A minibinder against ribosomal protein bS18-alanine N-acetyltransferase

The target is the [ribosomal protein bS18]-alanine N-acetyltransferase from Eubacteriales, possibly shown here as a single domain.

Target sequence: MPLIRPMCLEDLTEITYWEPILFGLSAWSREDYEQEMTENPFSHYFIAEVDGRIAGYLGVYLAYEHAEILTLATIPDYQRQGIARSLLHHAFDLARQAGCQVMSLEVRQSNQRAIALYQSEGFARVAVRKNYYADHEHADLMIKEMRENG
Starting binder: ERERERDDDDDDEEREEFHEALRELDRELLFADNNEELIKVLIKLLKIFVKILKWMEENGPDGKELIRIVLFILYRIYRRLKGHGHSKARD

A model of the two together, with the target as the first chain:
Amino acid sequence: MPLIRPMCLEDLTEITYWEPILFGLSAWSREDYEQEMTENPFSHYFIAEVDGRIAGYLGVYLAYEHAEILTLATIPDYQRQGIARSLLHHAFDLARQAGCQVMSLEVRQSNQRAIALYQSEGFARVAVRKNYYADHEHADLMIKEMRENG
Amino acid sequence: ERERERDDDDDDEEREEFHEALRELDRELLFADNNEELIKVLIKLLKIFVKILKWMEENGPDGKELIRIVLFILYRIYRRLKGHGHSKARD
């Protein structure tokens, strides 16, 4: 079981190393993370640790009645070990504690593994965002109802 | 001529009406498919925002929670238009 803790600014050197490897054109810069972590009162970032090492990370946007997964990543050596699922469950707990009724996310249509994970966790495809990514790939909009699963 | 008076029940009713308008707009934003639809949502948000500010200025009620909701929706629109930092998952 990973240890889940708040992300801190010192984590960003490693996070921004992995960002382009994991997300390519969708990668965030260090400045993007810094701005989110210091200036956005609605976003919350977390690290999953295994044996003191960063195994994955999560960004979630919470306020009002709506939660949004901003980013969800598992470091390659830790993939297929339930890290992403543990991070998602943390996001679900936060959303329920905040009183959110729904959680949404966008995911590349080509990312079948992520889509399968989200479906297994109660997300359903509800719309398509055309040409959402910089390379013009479409995104699936997926939504989970929080009250029913909680 | 009747002098203008603020009634706590009237303020609460108007506050709830603003909440409902913002709630419906947040849902509309969720299903907006392209930048043109996003800009329409932004315009509606700005109109509601102006109404909230006038309500606060003319009558003096505390609108901090409503302003926070406006900011929440505005950040979502901004992020969508910027195209950066959107939700992405890697197993």

Every structure and every binding outcome below is computed from a modelled interface; nothing has been measured.

Trial 1 makes four substitutions in the binder: F to Q at position 72 and I to F at position 73, both on the third helix, plus A to N at position 89 and D to R at position 91 in the C-terminal loop. Predicted consequence of the set: strengthened binding, so it becomes the running best. F72 packs on the target's F42, Y61, L62, A63 and H66. Q72 keeps only F42 and A63 from that list, but its side chain now hydrogen-bonds to the backbone of the target's Y64. F73 packs on Y64, where I73 had no steady contact. N89 adds hydrogen bonds to the target's Y118 and the backbone of E106, and R91 bonds to the backbone of L22. The binder's R76 loses its salt bridge with E68. The new polar and aromatic contacts probably outweigh that loss, though nothing separates the four.

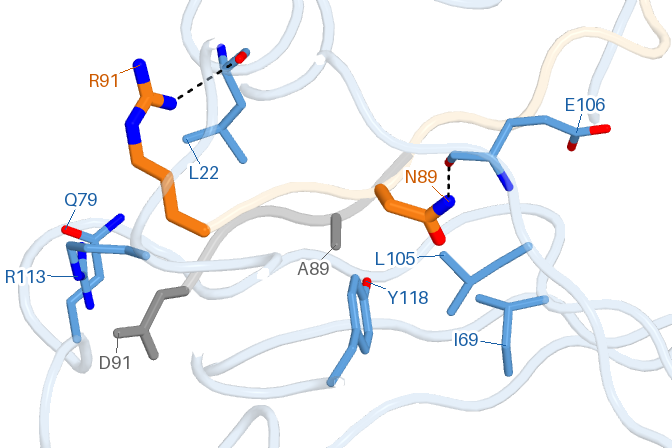
A89N and D91R in close-up, old side chains gray, new ones orange and the target's residues blue, including L22, E106 and Y118. In every panel, a dashed line is a polar contact in that particular model; the discussion ignores those that don't recur across predictions.

Trial 2 changes R to Y at position 23 on the first helix, Y to M at position 75 on the third, and K to Y at position 88 and R to Q at position 90 in the C-terminal loop. If I had to sum up the predicted effect in a word, it'd be worse, and by a wide margin; the running best stands. R23 forms a salt bridge with the target's E65, which Y23 only packs against. M75 keeps Y61 but loses N40, P41 and F42. Y88 gives up a salt bridge with E19 for packing around L72 and A114, Q90 makes only faint contacts, and the whole pose shifts. One likely factor is that tyrosine, being uncharged, cannot pair with E65.

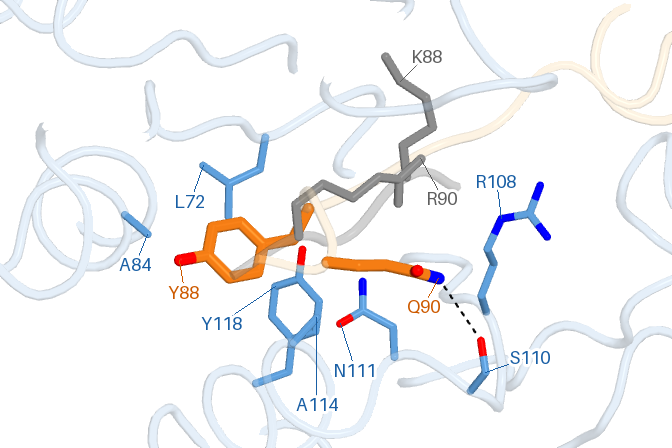
K88Y and R90Q, with the old binder laid onto the new pose, near the target's L72, N111, A114 and Y118.

Trial 3 puts F to R at position 31 on the first helix, Y to G at position 75 and K to Y at position 88. The set was evaluated for its effect on binding to the target, and the predicted call is neutral, so it is not carried forward. F31 packs on the target's V126, A127 and L141, while R31 has no steady contact. G75 touches nothing, and Y88 keeps only W28. The binder's R80 does gain packing on R129, but the contacts don't explain how so much is lost at so little predicted cost.

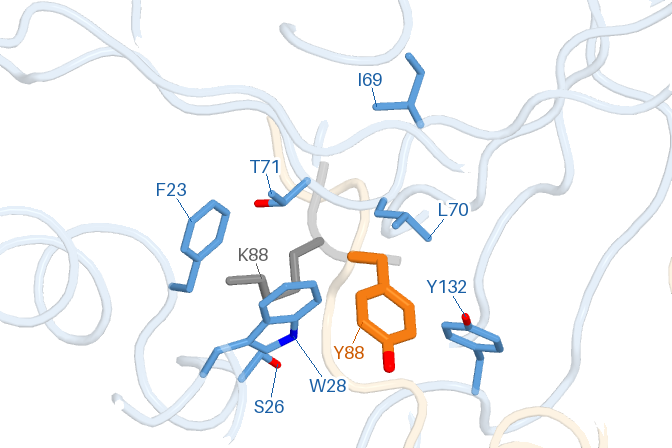
K88Y near the target's F23, W28, L70 and T71.

Trial 4 combines L to D at position 30 on the first helix, R to V at position 68 and R to L at position 79 on the third, and R to M at position 90. Predicted affinity: a decline from the running best, which stays. L30 packs on the target's H66, L141 and I143. D30 keeps I143 and the backbone hydrogen bond to R129, and gains a hydrogen bond to H66. V68 loses F42, L79 trades L70 for Y61, and M90 trades F23 for L72. A charged aspartate is probably a poor match for apolar L141 and I143, but the other three changes may share the blame.

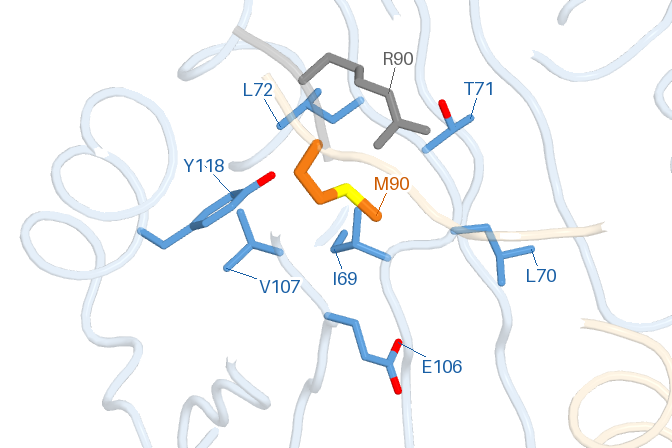
R90M near the target's L70, L72, E106 and Y118.

Trial 5 changes R to E at position 23, R to M at position 80 and K to D at position 82, the last two on the third helix. With these substitutions, interaction with the target is predicted to be strongly disfavoured, and the running best stands. Beforehand, R23 pairs with the target's E65, R80 sits near the like-charged R129, and K82 hydrogen-bonds to Q35. The new model is too uncertain for its contacts to be read. Still, E23 would bring a negative charge towards E65, and repulsion there is a reasonable suspicion.

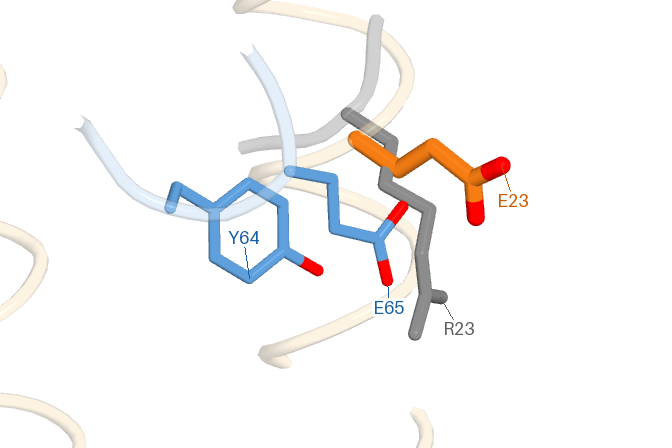
R23E near the target's Y64 and E65.

Trial 6 brings in L to I at position 22 on the first helix, L to Y at position 71 on the third, and K to S at position 88. Carrying them, the binder is predicted to bind worse than the running best, which is kept. I22 still packs on the target's Y64, and Y71 keeps F42 and adds P41. S88 loses the salt bridge with E19, the hydrogen bond to Y33 and the backbone bonds to L70 and L72. Serine is too short and uncharged to replace lysine here, but Y88 also lost the E19 bridge in trial 3 without a predicted penalty, so that loss alone may not be the cause.

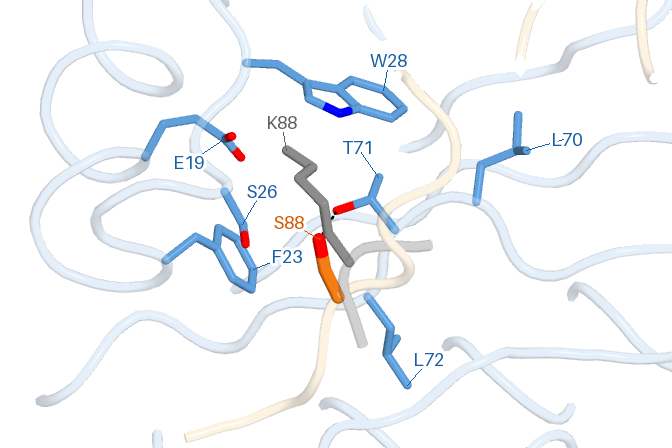
K88S near the target's E19, F23, W28 and L70.

Trial 7 changes D to Q at position 26 on the first helix, and R to W at position 76 and L to I at position 81 on the third. Predicted consequence: strengthened binding, and this design becomes the running best. D26 only packs on the target's H66; Q26 packs on E65 and H66, and its side chain hydrogen-bonds to both their backbones. W76 keeps Y61 and H66, adds A63, and gains a backbone hydrogen bond to Y61. Position 81 has no steady contact either way. Tryptophan's broad aromatic surface plausibly suits this patch, though Q26 could matter as much.

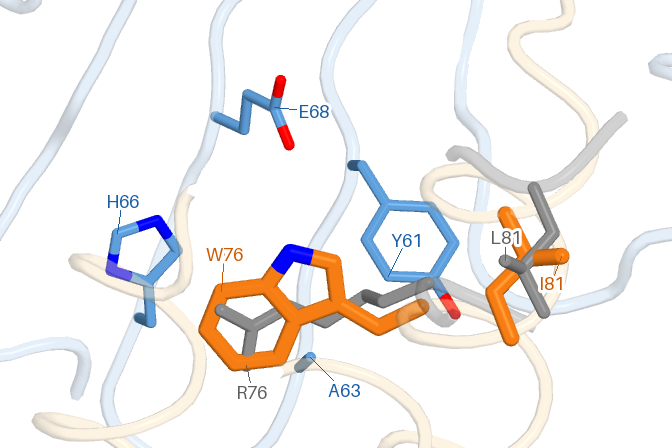
R76W and L81I near the target's Y61, A63, H66 and E68.

Trial 8 introduces L to F at position 30, K to Q at position 51 on the second helix, and R to P at position 90. In a word, the predicted effect is neutral, and the running best is unchanged. F30 keeps everything L30 touched and adds the target's S104 and V126. P90 loses R90's packing on L22 and F23 and its side-chain bonds to their backbones. Position 51 touches nothing before or after. The gain at 30 may simply offset the loss at 90.

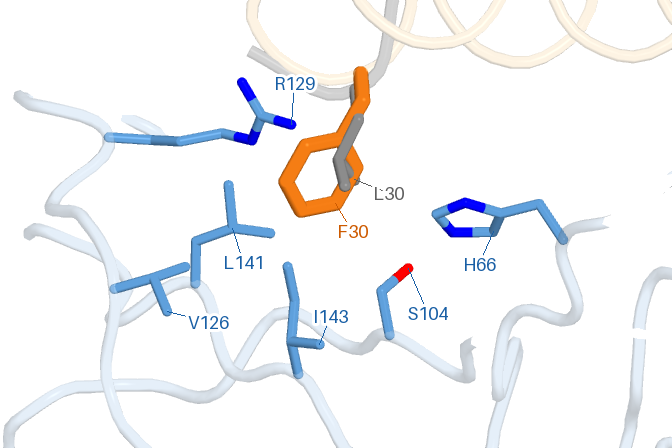
L30F near the target's H66, V126, L141 and I143.

Trial 9 has H to Y at position 19 on the first helix, Q to M at position 72, H to F at position 84 in the C-terminal loop and R to N at position 90. Evaluated for its effect on binding to the target, the set gets a predicted call of neutral and is set aside. Y19 still packs on the target's Y64 but loses two hydrogen bonds to it. M72 keeps F42 and A63 but not the side-chain bond to Y64's backbone. F84 keeps D32 and adds E36, while N90 makes only faint contacts. The retained packing may be what holds the prediction level.

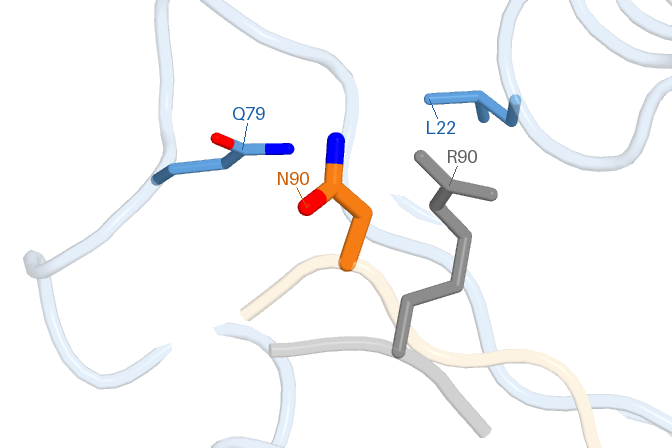
R90N, with the old binder laid onto the new pose, near the target's L22 and Q79.

Trial 10 takes L to A at position 22, F to I at position 31, K to R at position 88 and R to M at position 90. Predicted affinity: a decline from the running best, which stays in place. A22 still reaches the target's Y64, but I31 loses V126, A127 and L141. R88 preserves the salt bridge with E19 and adds a hydrogen bond to Y33, while M90 keeps L22 and loses F23. Alanine's small side chain offers Y64 less surface, which may contribute; the trial cannot isolate it.

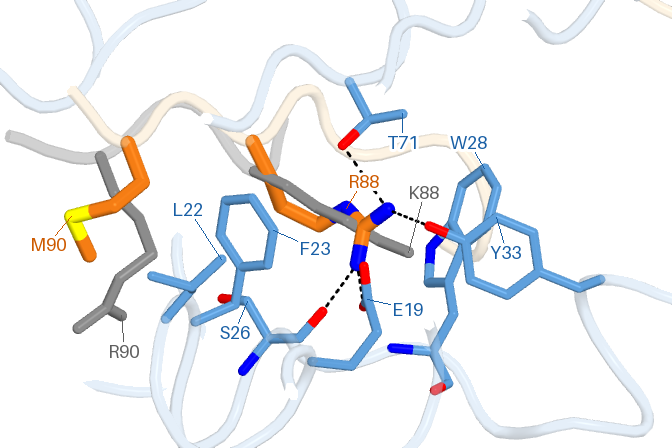
K88R and R90M near the target's E19, L22, F23 and Y33.

Trial 11 changes Q to K at position 72, R to Q at position 79 and S to N at position 87 in the C-terminal loop. With these, interaction with the target is predicted to be strongly disfavoured, so the running best stands. K72 keeps its packing on the target's F42 and A63 but loses the side-chain bond to Y64's backbone, as M72 did. Q79 replaces a salt bridge with E36 by a hydrogen bond and drops Y61 and L70. N87 bonds to Y132 but loses E106 and Y133. Losing the charge pairing with E36 is a plausible contributor.

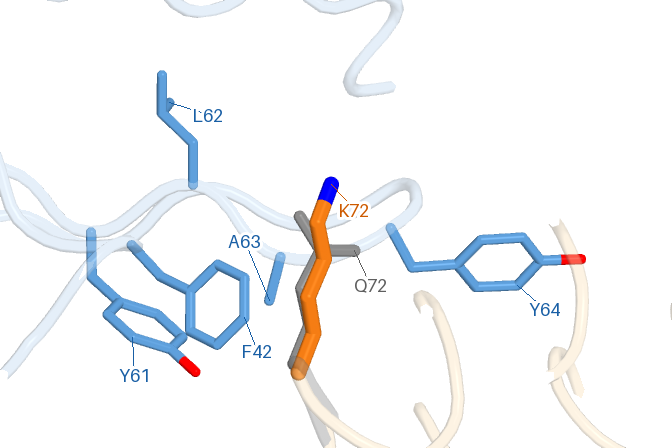
Q72K near the target's F42, Y61, A63 and Y64.

Trial 12 tests F to M at position 31, D to N at position 33 in the loop after the first helix, and R to E at position 90. Carrying them, the binder is predicted to bind like the running best, which is retained. M31 has only faint contacts, and E90 keeps the target's L22 but loses F23. N33 gains a hydrogen bond to R129, which may help compensate.

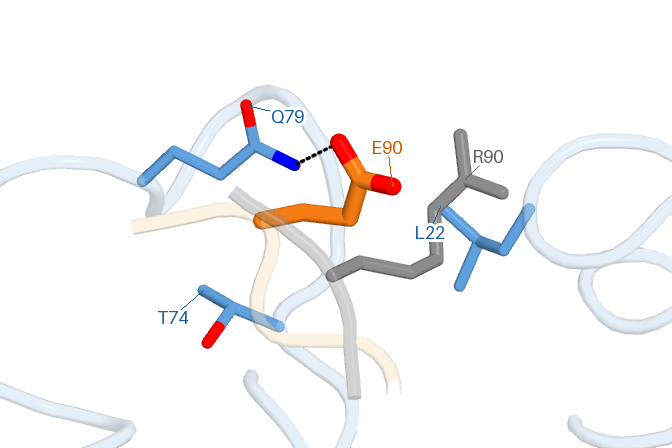
R90E, with the old binder laid onto the new pose, near the target's L22, T74 and Q79.

Trial 13 places Y to H at position 75, K to Y at position 88 and R to Y at position 91. Predicted consequence: preserved binding, with no change of running best. H75 keeps the target's F42 and Y61 and hydrogen-bonds to Y61, but loses N40 and P41. Y88 gives up the salt bridge with E19, and Y91 packs on R113. The binder's R68 and L71 also lose F42. On contacts alone one might expect a decline, so the level result is unexplained.

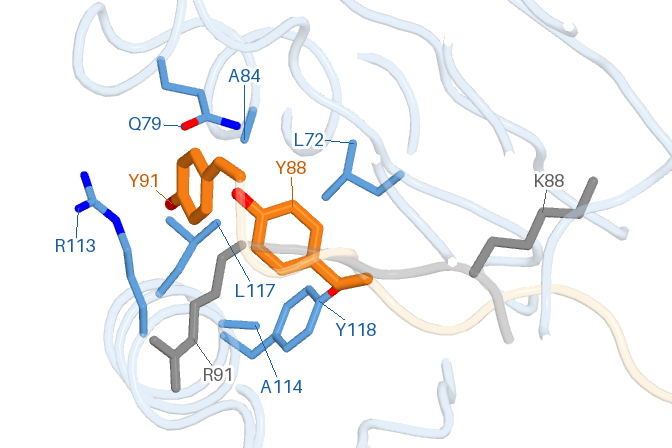
K88Y and R91Y, with the old binder laid onto the new pose, near the target's L72, R113, A114 and Y118.

Trial 14 pairs L to V at position 30 with Y to E at position 78 on the third helix and S to G at position 87. The predicted effect, in a word, is neutral, and the running best remains. V30 keeps the target's H66 and the backbone bond to R129 but loses L141 and I143. Position 78 matters little in either form, and G87 retains only faint contacts. Valine is smaller than leucine but still apolar, which may be enough here.

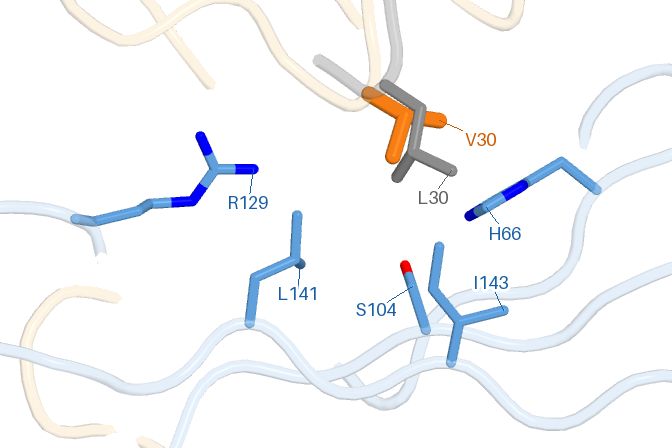
L30V near the target's H66, R129, L141 and I143.

Trial 15 uses Q to L at position 26, F to Y at position 31 and R to K at position 90. Evaluated for its effect on binding to the target, it earns a predicted call of neutral and goes no further. L26 still packs on the target's E65 and H66 without the hydrogen bonds to their backbones. Y31 keeps all of F31's contacts, as its similar aromatic ring would suggest, while K90 loses L22 and F23.

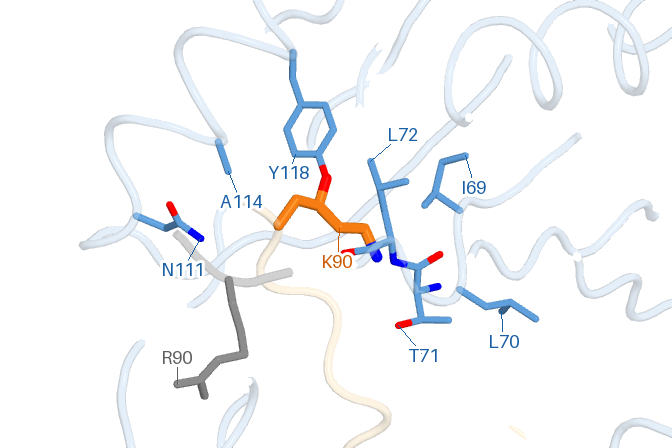
R90K near the target's L70, L72, N111 and Y118.

Trial 16 switches L to I at position 29 on the first helix, D to N at position 33 and Y to L at position 75. Predicted affinity: an improvement over the running best, so this design takes its place. Position 29 has no steady contact, and position 33 only grazes the target's V128 and R129, before and after. L75 keeps F42 but loses N40, P41, Y61 and a side-chain bond to E39's backbone. The binder's F73 gains A63. Leucine is a fair apolar partner for F42, yet the contacts thin out overall and don't account for the gain.

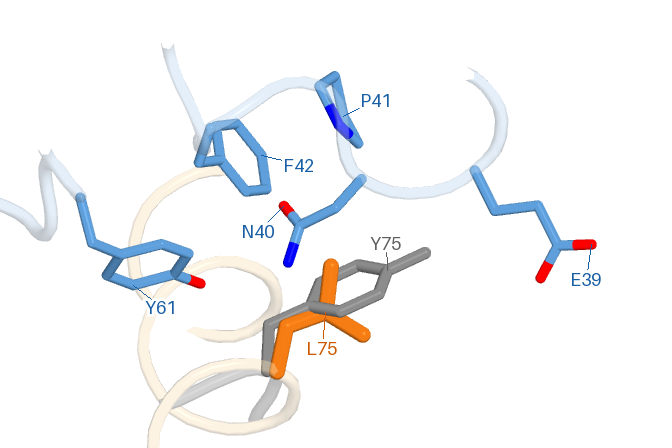
Y75L near the target's E39, N40, P41, F42 and Y61.

Trial 17 alters H to R at position 19, L to A at position 71, N to V at position 89 and R to N at position 90. With them, interaction with the target is predicted to be unaffected, and the running best holds. R19 still packs on the target's Y64 but loses a hydrogen bond, and A71 still reaches F42. V89 swaps Y133 for L72, A114 and Y118; N90 swaps W28 and Y45 for L22. These exchanges may roughly cancel.

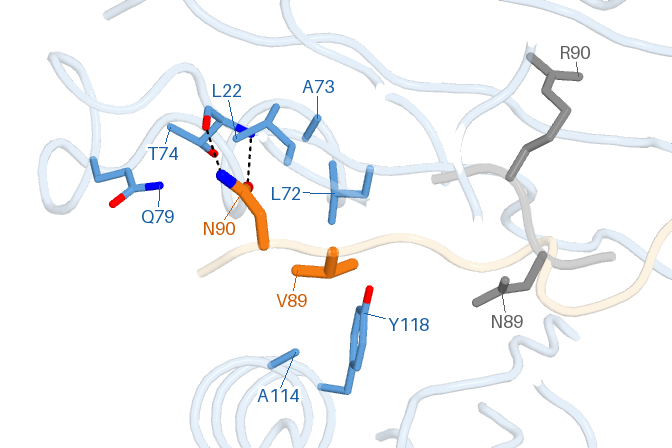
N89V and R90N, with the old binder laid onto the new pose, near the target's L22, L72, A114 and Y118.

The overall best is therefore the design from trial 16, predicted to bind far better than the starting one.

Final binder: ERERERDDDDDDEEREEFHEALRELQREILFANNNEELIKVLIKLLKIFVKILKWMEENGPDGKELIRIVLQFLLWIYRRIKGHGHSKNRR

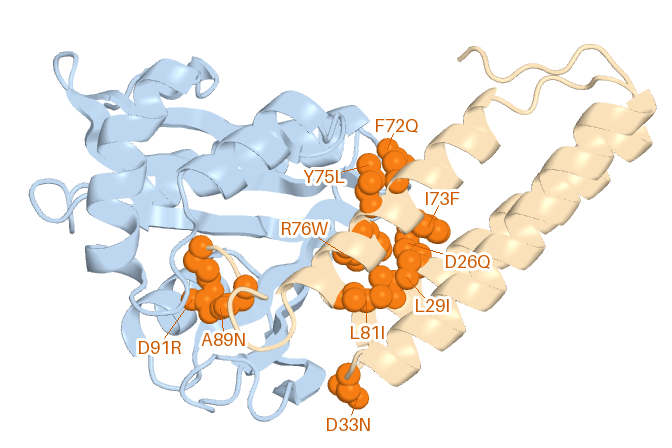
The whole final complex, target pale blue and binder pale orange, with side chains that differ from the start as orange spheres.

What does this target want from a binder? The predictions favor an arginine at position 23, paired with the target's E65: both replacements came in sharply worse sets. On the third helix they favor W76 against Y61, A63 and H66, F73 against Y64, and an uncharged side chain at 72, where Q and M fared better than K. R79, bridging to E36, looks worth keeping. Position 30 accepts L, F or V beside H66, while the one set with aspartate declined. Leucine at 75 arrived with the last improvement, although G and H were tolerated there. Position 22 is best left as leucine against Y64, since I and A both came in declining sets. Positions 31 and 90 tolerate much, though methionine at 90 appeared only in declining sets. Avoid negative charge facing E65, and don't judge a substitution by its number of contacts alone. Most of these changes came in groups, so each lesson is a lead to test singly.